The surface this binder covers on the sporulation protein YqfC, from Eubacteriales, is made of short strands and their neighbouring loops. It offers a hydrophobic patch, an exposed strand edge and several acidic side chains. The structures and outcomes we will see are all model predictions, and experiments might tell a different story.

The target, possibly one domain of the protein: MNIPSMRLYGKTRVQILSHKGLCGFSGEEIQILSAVGIICVCGKNLEITEINDEYISIKGCIDRIAYKD

The starting minibinder, 93 residues long: MSLLELLKFVLKGLGWPKASKEFFKEVEEIARFFEGKKIKTIIFEKIGKYDALSVIAKDGEAALLAVTAEGEIRIAKDPESYEKLREILEEEQ

Predicted starting complex, target first:
């Protein structure tokens, strides 16, 4: 499995590529499992718009993207 | 995680119209329809006044489940009906 990457479109959309699935979801935080750790997309009014083998697409107000310790 | 578990997880997180027994029965039917199939994509979107779930398999099978805030449900369970329903929902304001 490849190292995850992301495509960030302004502050309102992000695609998380090479994910291993979802492990958390609320309007303020979405947690995506990856080969190198859990990626936390943090913000407000977060929505998942698409899930496929390549990426998970998220829209909303994105404040921070960080790895969970 | 099964398709059903994933769909429930995301739909509850999205807060689509008050999780009704009727709506989630249809989600279960969609999951059963795709049992054993490789999924190409799952789409969660708004089409007009509808919250819409699309599930598309790698073999071309497709389904659309759409719901209004009032609980009106629309369903398509094959590729032709999928496309026609999308057009209908886009025209409804």
């Amino acid at each position: 499995m490849n190292i995850p990457s992301m495509r960030l479109y302004g502050k309102t959309r992000v695609q998380i590529l090479s994910h291993k699935g979802l492990c958390g979801f609320s309007g303020e935080e979405i947690q995506i499992l990856s080969a190198v750790g859990i990626i936390c997309v943090c913000g407000k009014n977060l929505e998942i718009t698409e899930i496929n083998d390549e990426y998970i697409s998220i829209k909303g107000c994105i404040d921070r993207i960080a790895y969970k310790d | 995680m099964s398709l059903l578990e994933l769909l429930k997880f995301v739909l509850k997180g999205l807060g689509w119209p008050k999780a009704s027994k009727e709506f989630f029965k249809e989600v279960e039917e969609i999951a059963r329809f795709f049992e054993g199939k490789k999924i190409k994509t799952i789409i969660f979107e708004k089409i007009g006044k509808y919250d819409a779930l699309s599930v598309i398999a790698k073999d071309g099978e497709a389904a659309l489940l759409a719901v209004t805030a009032e609980g009106e449900i629309r369903i398509a369970k094959d590729p032709e009906s999928y496309e026609k329903l999308r057009e209908i929902l886009e025209e409804e304001q």

The binder's first helix lays L6, F9, V10 and L14 over the patch around target L22, F25, I48 and I51. Its first strand, through I42 and F44, pairs with the backbone of target I51 and T49. Binder T41 and I43 meet target E50, while binder K58 reaches target D53. Every mutation is made in the binder, on the best design so far, which we call the template.

## Trial 1: L11I and R86K

For binding to the target, L11I with R86K is predicted to be beneficial. Position 11 lies in the first helix and 86 in the third, and neither makes steady contact with the target before or after. The contacts don't explain the gain, and we can't credit either conservative mutation alone. Both enter the template.

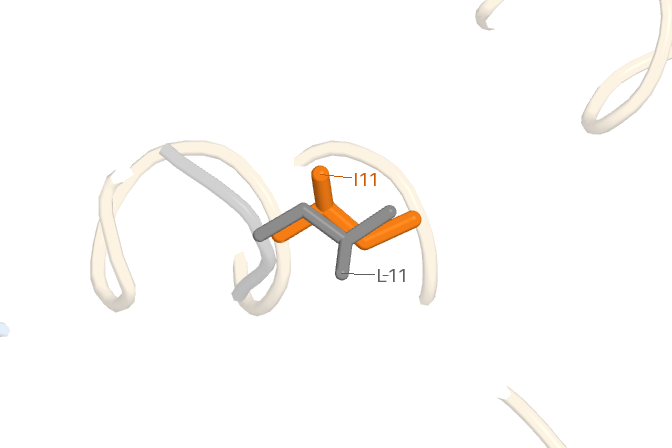
L11I, with no target residue close enough to draw; in these close-ups, old side chains are gray, new ones orange and target residues blue. Dashes in these pictures mark polar contacts in a single prediction; a bond that most other predictions lack is treated as absent in the text.

## Trial 2: L14Y and I43M

Once L14Y and I43M are in the sequence, predicted affinity is much lower. In the template, L14 rests against target F25 and E47, and I43 against target E50. The variant has no reliable bound position. A bulky ring might crowd the helix contact, or flexible methionine might weaken the strand; this trial can't separate them.

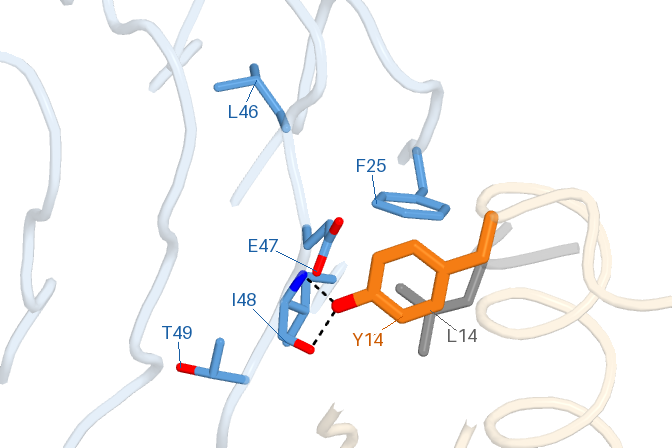
L14Y beside target F25, E47 and I48.

## Trial 3: V10Q

The V10Q variant is one to drop, with far worse predicted binding. Valine sits in the first helix against target I48, and with glutamine the complex becomes uncertain. A longer side chain ending in a polar amide probably fits poorly in this hydrophobic spot.

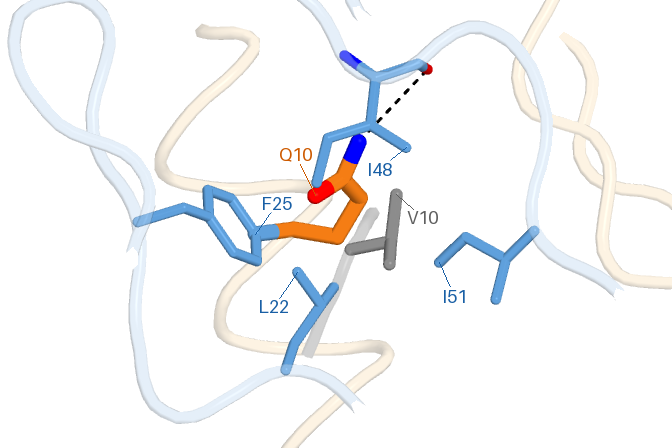
V10Q among target L22, F25, I48 and I51.

## Trial 4: L14K and T41M

The variant with L14K and T41M loses a great deal of predicted affinity. It gives up the leucine against target F25 and E47, and the strand threonine that hydrogen-bonds to target E50. Lysine might seem a good partner for E47, but no convincing complex emerges. Either mutation could be responsible.

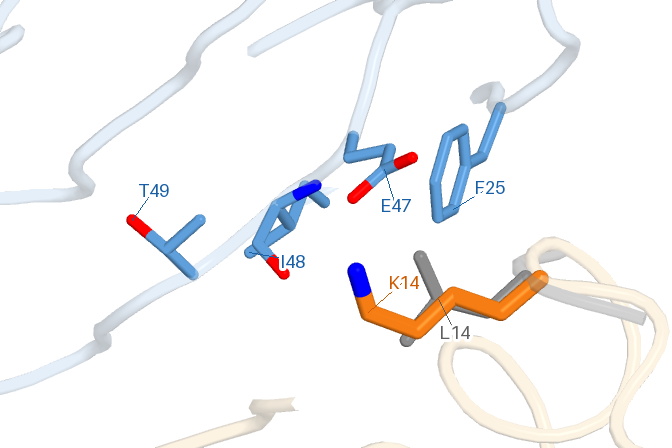
L14K, laid onto the earlier design's pose, near target F25, E47 and I48.

## Trial 5: F9P

The modelled grip of the F9P variant loosens sharply. Phenylalanine covers target L22, G24 and F25, whereas the proline variant can't be placed with confidence. Proline lacks the amide hydrogen a helix needs, so it likely distorts the first helix as well as shrinking the contact.

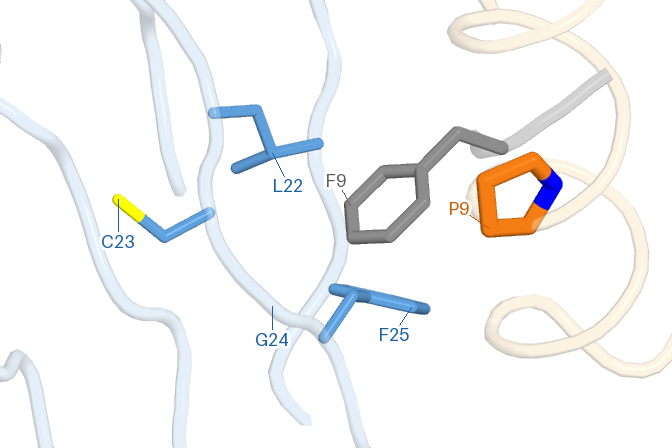
F9P opposite target L22, C23, G24 and F25.

## Trial 6: F44L

For F44L, predicted affinity is badly compromised. F44 forms a backbone hydrogen bond with target T49 and leans on target I51; with leucine, the binding arrangement is unresolved. Leucine could make the same backbone bond, so I suspect the large hydrophobic ring helps seat this strand.

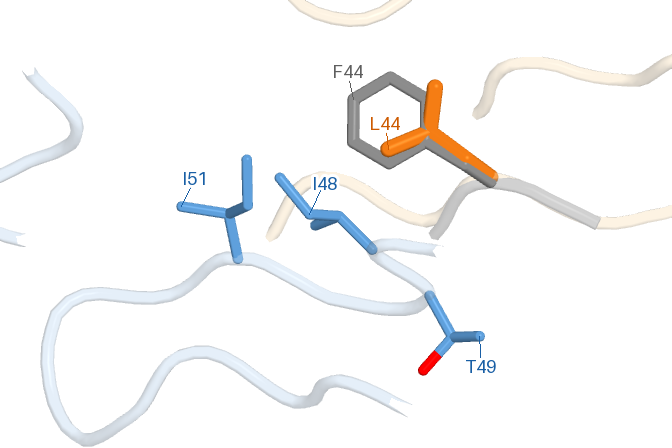
F44L near target I48, T49 and I51.

## Trial 7: K58L

K58L is predicted to be detrimental to binding. This loop lysine forms a salt bridge with target D53, while leucine finds no lasting contact. Losing the charge pair is the natural explanation, and the template keeps its lysine.

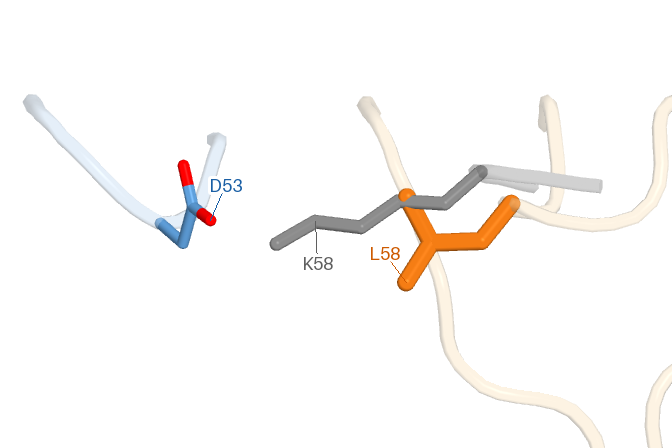
K58L and target D53.

## Trial 8: L14F

With L14F in place, affinity is expected to be much lower. Phenylalanine keeps leucine's contacts with target F25 and E47 and adds I48, while binder V10 picks up target F25. These contacts don't explain the loss. Perhaps the ring is too bulky to sit comfortably; extra contact need not mean better fit.

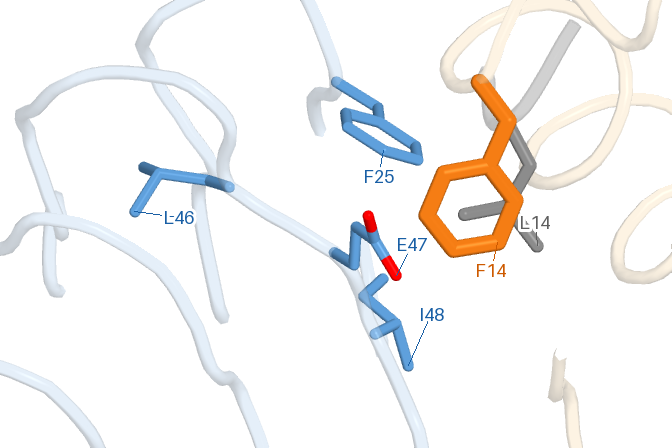
L14F beside target F25, L46, E47 and I48.

## Trial 9: G13V

We drop G13V, which is predicted to bind far worse. This glycine in the first helix only grazes target F25, and the valine variant has no dependable placement. Having no side chain may be what lets the helix approach so closely.

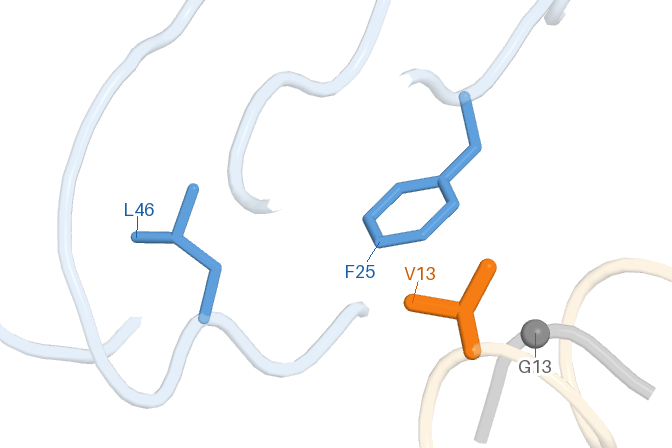
G13V next to target F25 and L46.

## Trial 10: T41H

The T41H variant loses heavily in computed affinity. Threonine hydrogen-bonds to target E50, and with histidine the complex is poorly defined. Histidine can also donate a hydrogen bond, but its ring probably lacks the geometry of that short hydroxyl side chain. Methionine, tried here earlier, offers no comparable donor.

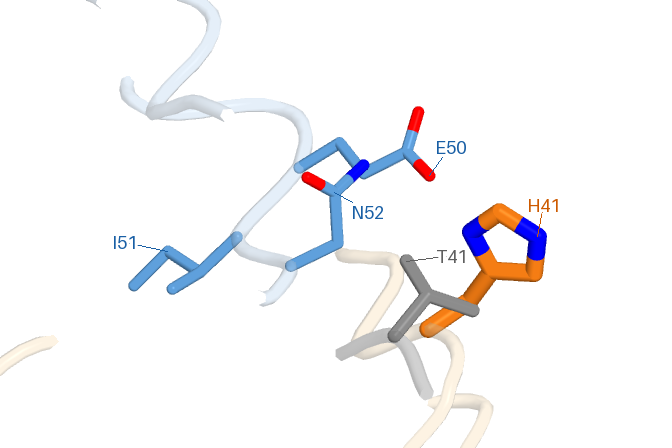
T41H near target E50, I51 and N52.

## Trial 11: L14N

The predicted grip of the L14N variant tightens. Asparagine keeps the contacts with target F25 and E47 and adds a hydrogen bond to the backbone of target I48, although binder F44 loses touch with target I51. A compact amide seems to suit this exposed strand edge, supplying a backbone partner that neither leucine nor phenylalanine can. L14N joins the template.

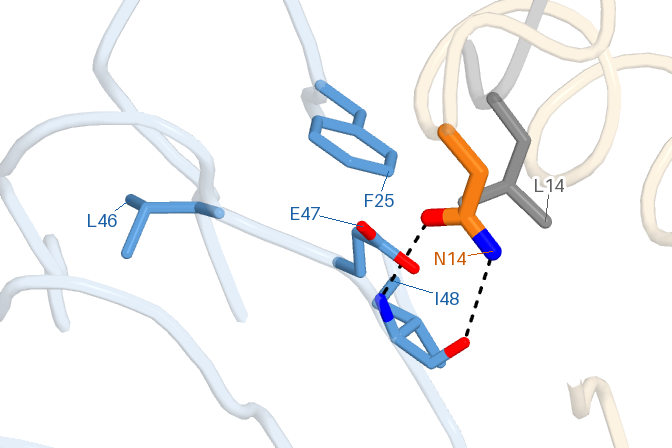
L14N beside target F25, L46, E47 and I48.

## Trial 12: V10T

For V10T, computed affinity is essentially unaltered. Threonine rests on target I48 as valine does, and binder F44 regains target I51. Threonine has nearly valine's shape, so set against glutamine it suggests that size and branching matter more here than strict hydrophobicity. The template keeps valine.

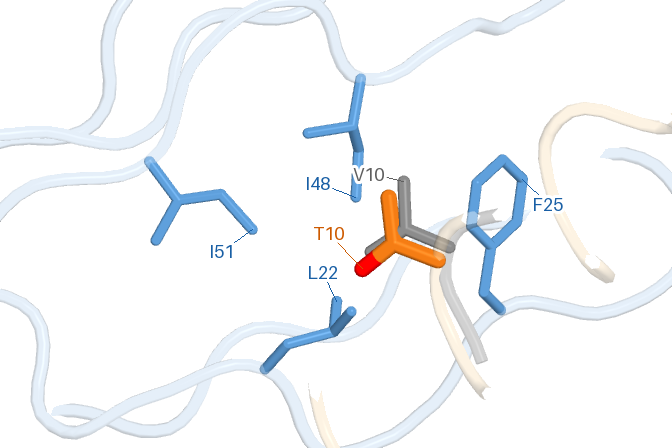
V10T among target L22, F25, I48 and I51.

## Trial 13: V10A and N14Y

Together, V10A and N14Y are predicted to be strongly detrimental. In the template, V10 touches target I48, and N14 meets target F25 and E47 and bonds to the I48 backbone. The variant yields no trustworthy complex. Alanine may leave a gap, and tyrosine may crowd the edge, but we can't divide the blame.

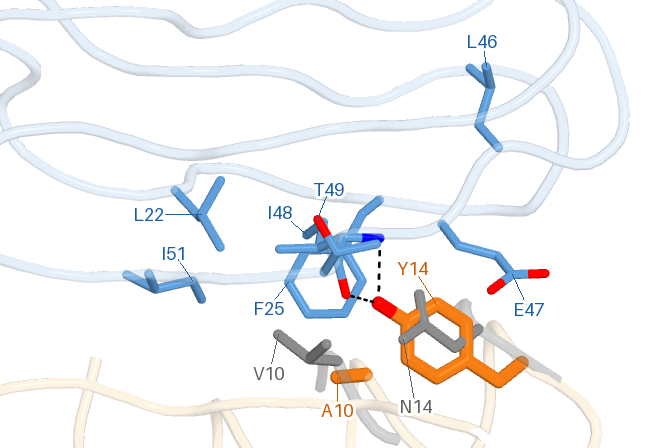
N14Y and V10A, with target F25, E47, I48 and I51.

## Trial 14: V10Y and I42N

Once V10Y and I42N are introduced, modelled affinity is far lower. V10's contact with target I48 and I42's backbone bond to target I51 give way to an uncertain arrangement. Tyrosine may be too large, and asparagine favors strands less than isoleucine does. Neither is tested alone here.

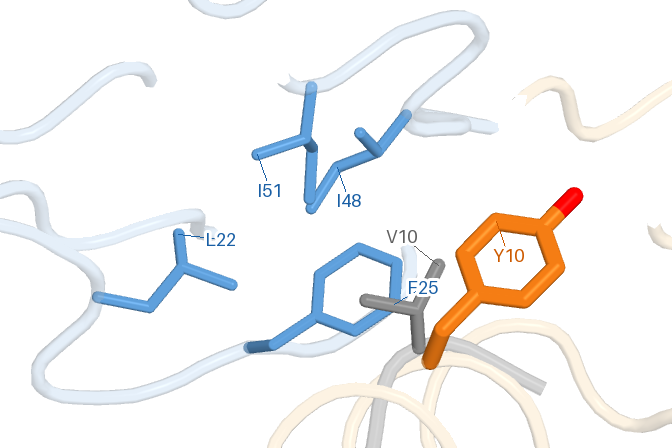
V10Y among target L22, F25, I48 and I51.

## Trial 15: F44H

F44H is a variant to drop, with much weaker predicted binding. Histidine keeps the backbone bond to target T49 but loses phenylalanine's packing against I48 and T49, and the binder shifts. Binder M1 now touches target L22 and F25, and binder L6 reaches F25. Meanwhile, binder F9 leaves target L22 and G24, and N14 loses its hydrogen bond. Since leucine also fares badly, this position seems to need both a ring and hydrophobicity.

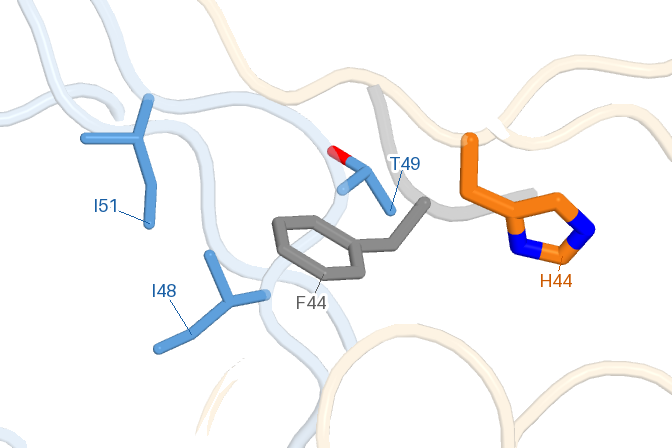
F44H near target I48, T49 and I51.

## Trial 16: I43M

The I43M variant loses much of its predicted affinity. Isoleucine lies against target E50, and with methionine the binder finds no clear seat. Branching next to the backbone favors strands, so isoleucine may be steadying the pairing. This mutation alone could account for trial 2, though that doesn't clear L14Y.

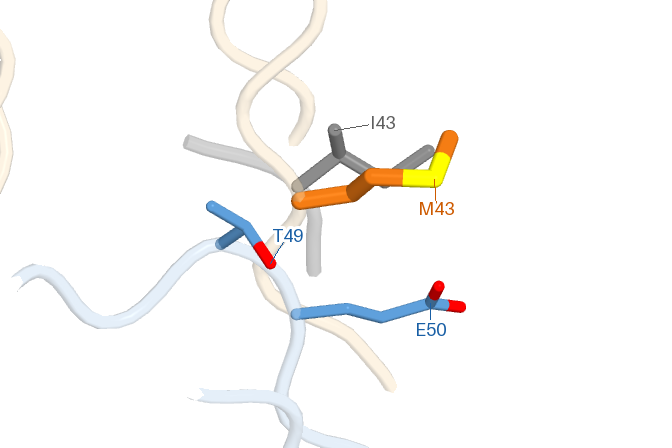
I43M beside target T49 and E50.

## Trial 17: F9L

The modelled grip of the F9L variant tightens greatly. Phenylalanine touches target L22, C23, G24 and F25 in the template, and leucine keeps all but C23. The contacts alone don't explain so large a gain. Leucine may fit this surface more snugly and, unlike proline, it favors a helix. F9L is carried forward.

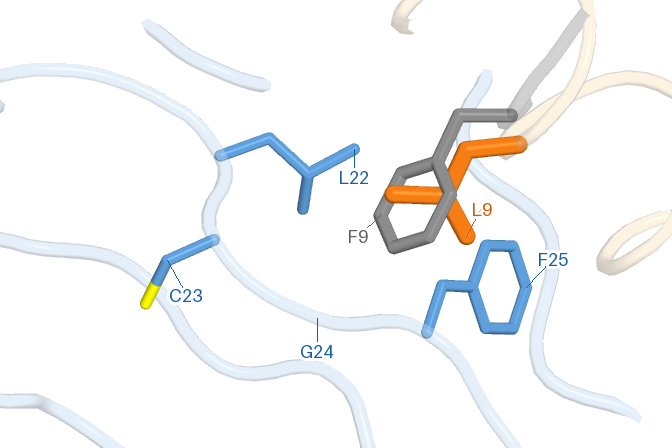
F9L opposite target L22, C23, G24 and F25.

## What this target wants

The best design carries F9L, L11I, L14N and R86K. It is predicted to bind far better than the starting design, with a confidently modelled interface.

Its sequence: MSLLELLKLVIKGNGWPKASKEFFKEVEEIARFFEGKKIKTIIFEKIGKYDALSVIAKDGEAALLAVTAEGEIRIAKDPESYEKLKEILEEEQ

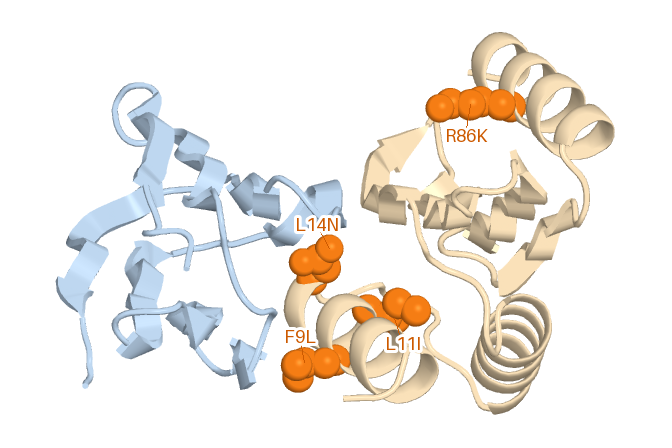
The final complex, with the target pale blue, the binder pale orange and the changed side chains as orange spheres.

On the binder's helix, the predictions favor modestly sized side chains. L6 covers target L22 and I51, and leucine at 9 covers target L22, G24 and F25. Position 10 takes valine or threonine against target I48, glycine stays at 13, and asparagine at 14 bonds to the target's I48 backbone.

Along the binder's strand, they favor keeping I42 and F44 paired with target I51 and T49, with phenylalanine's hydrophobic ring intact. Threonine at 41 and isoleucine at 43 suit target E50, and lysine at 58 supplies the positive charge for target D53.

They argue against proline at 9, longer side chains at 10, added bulk at 13 or 14, replacing the strand's branched residues or its phenylalanine, and giving up the salt bridge.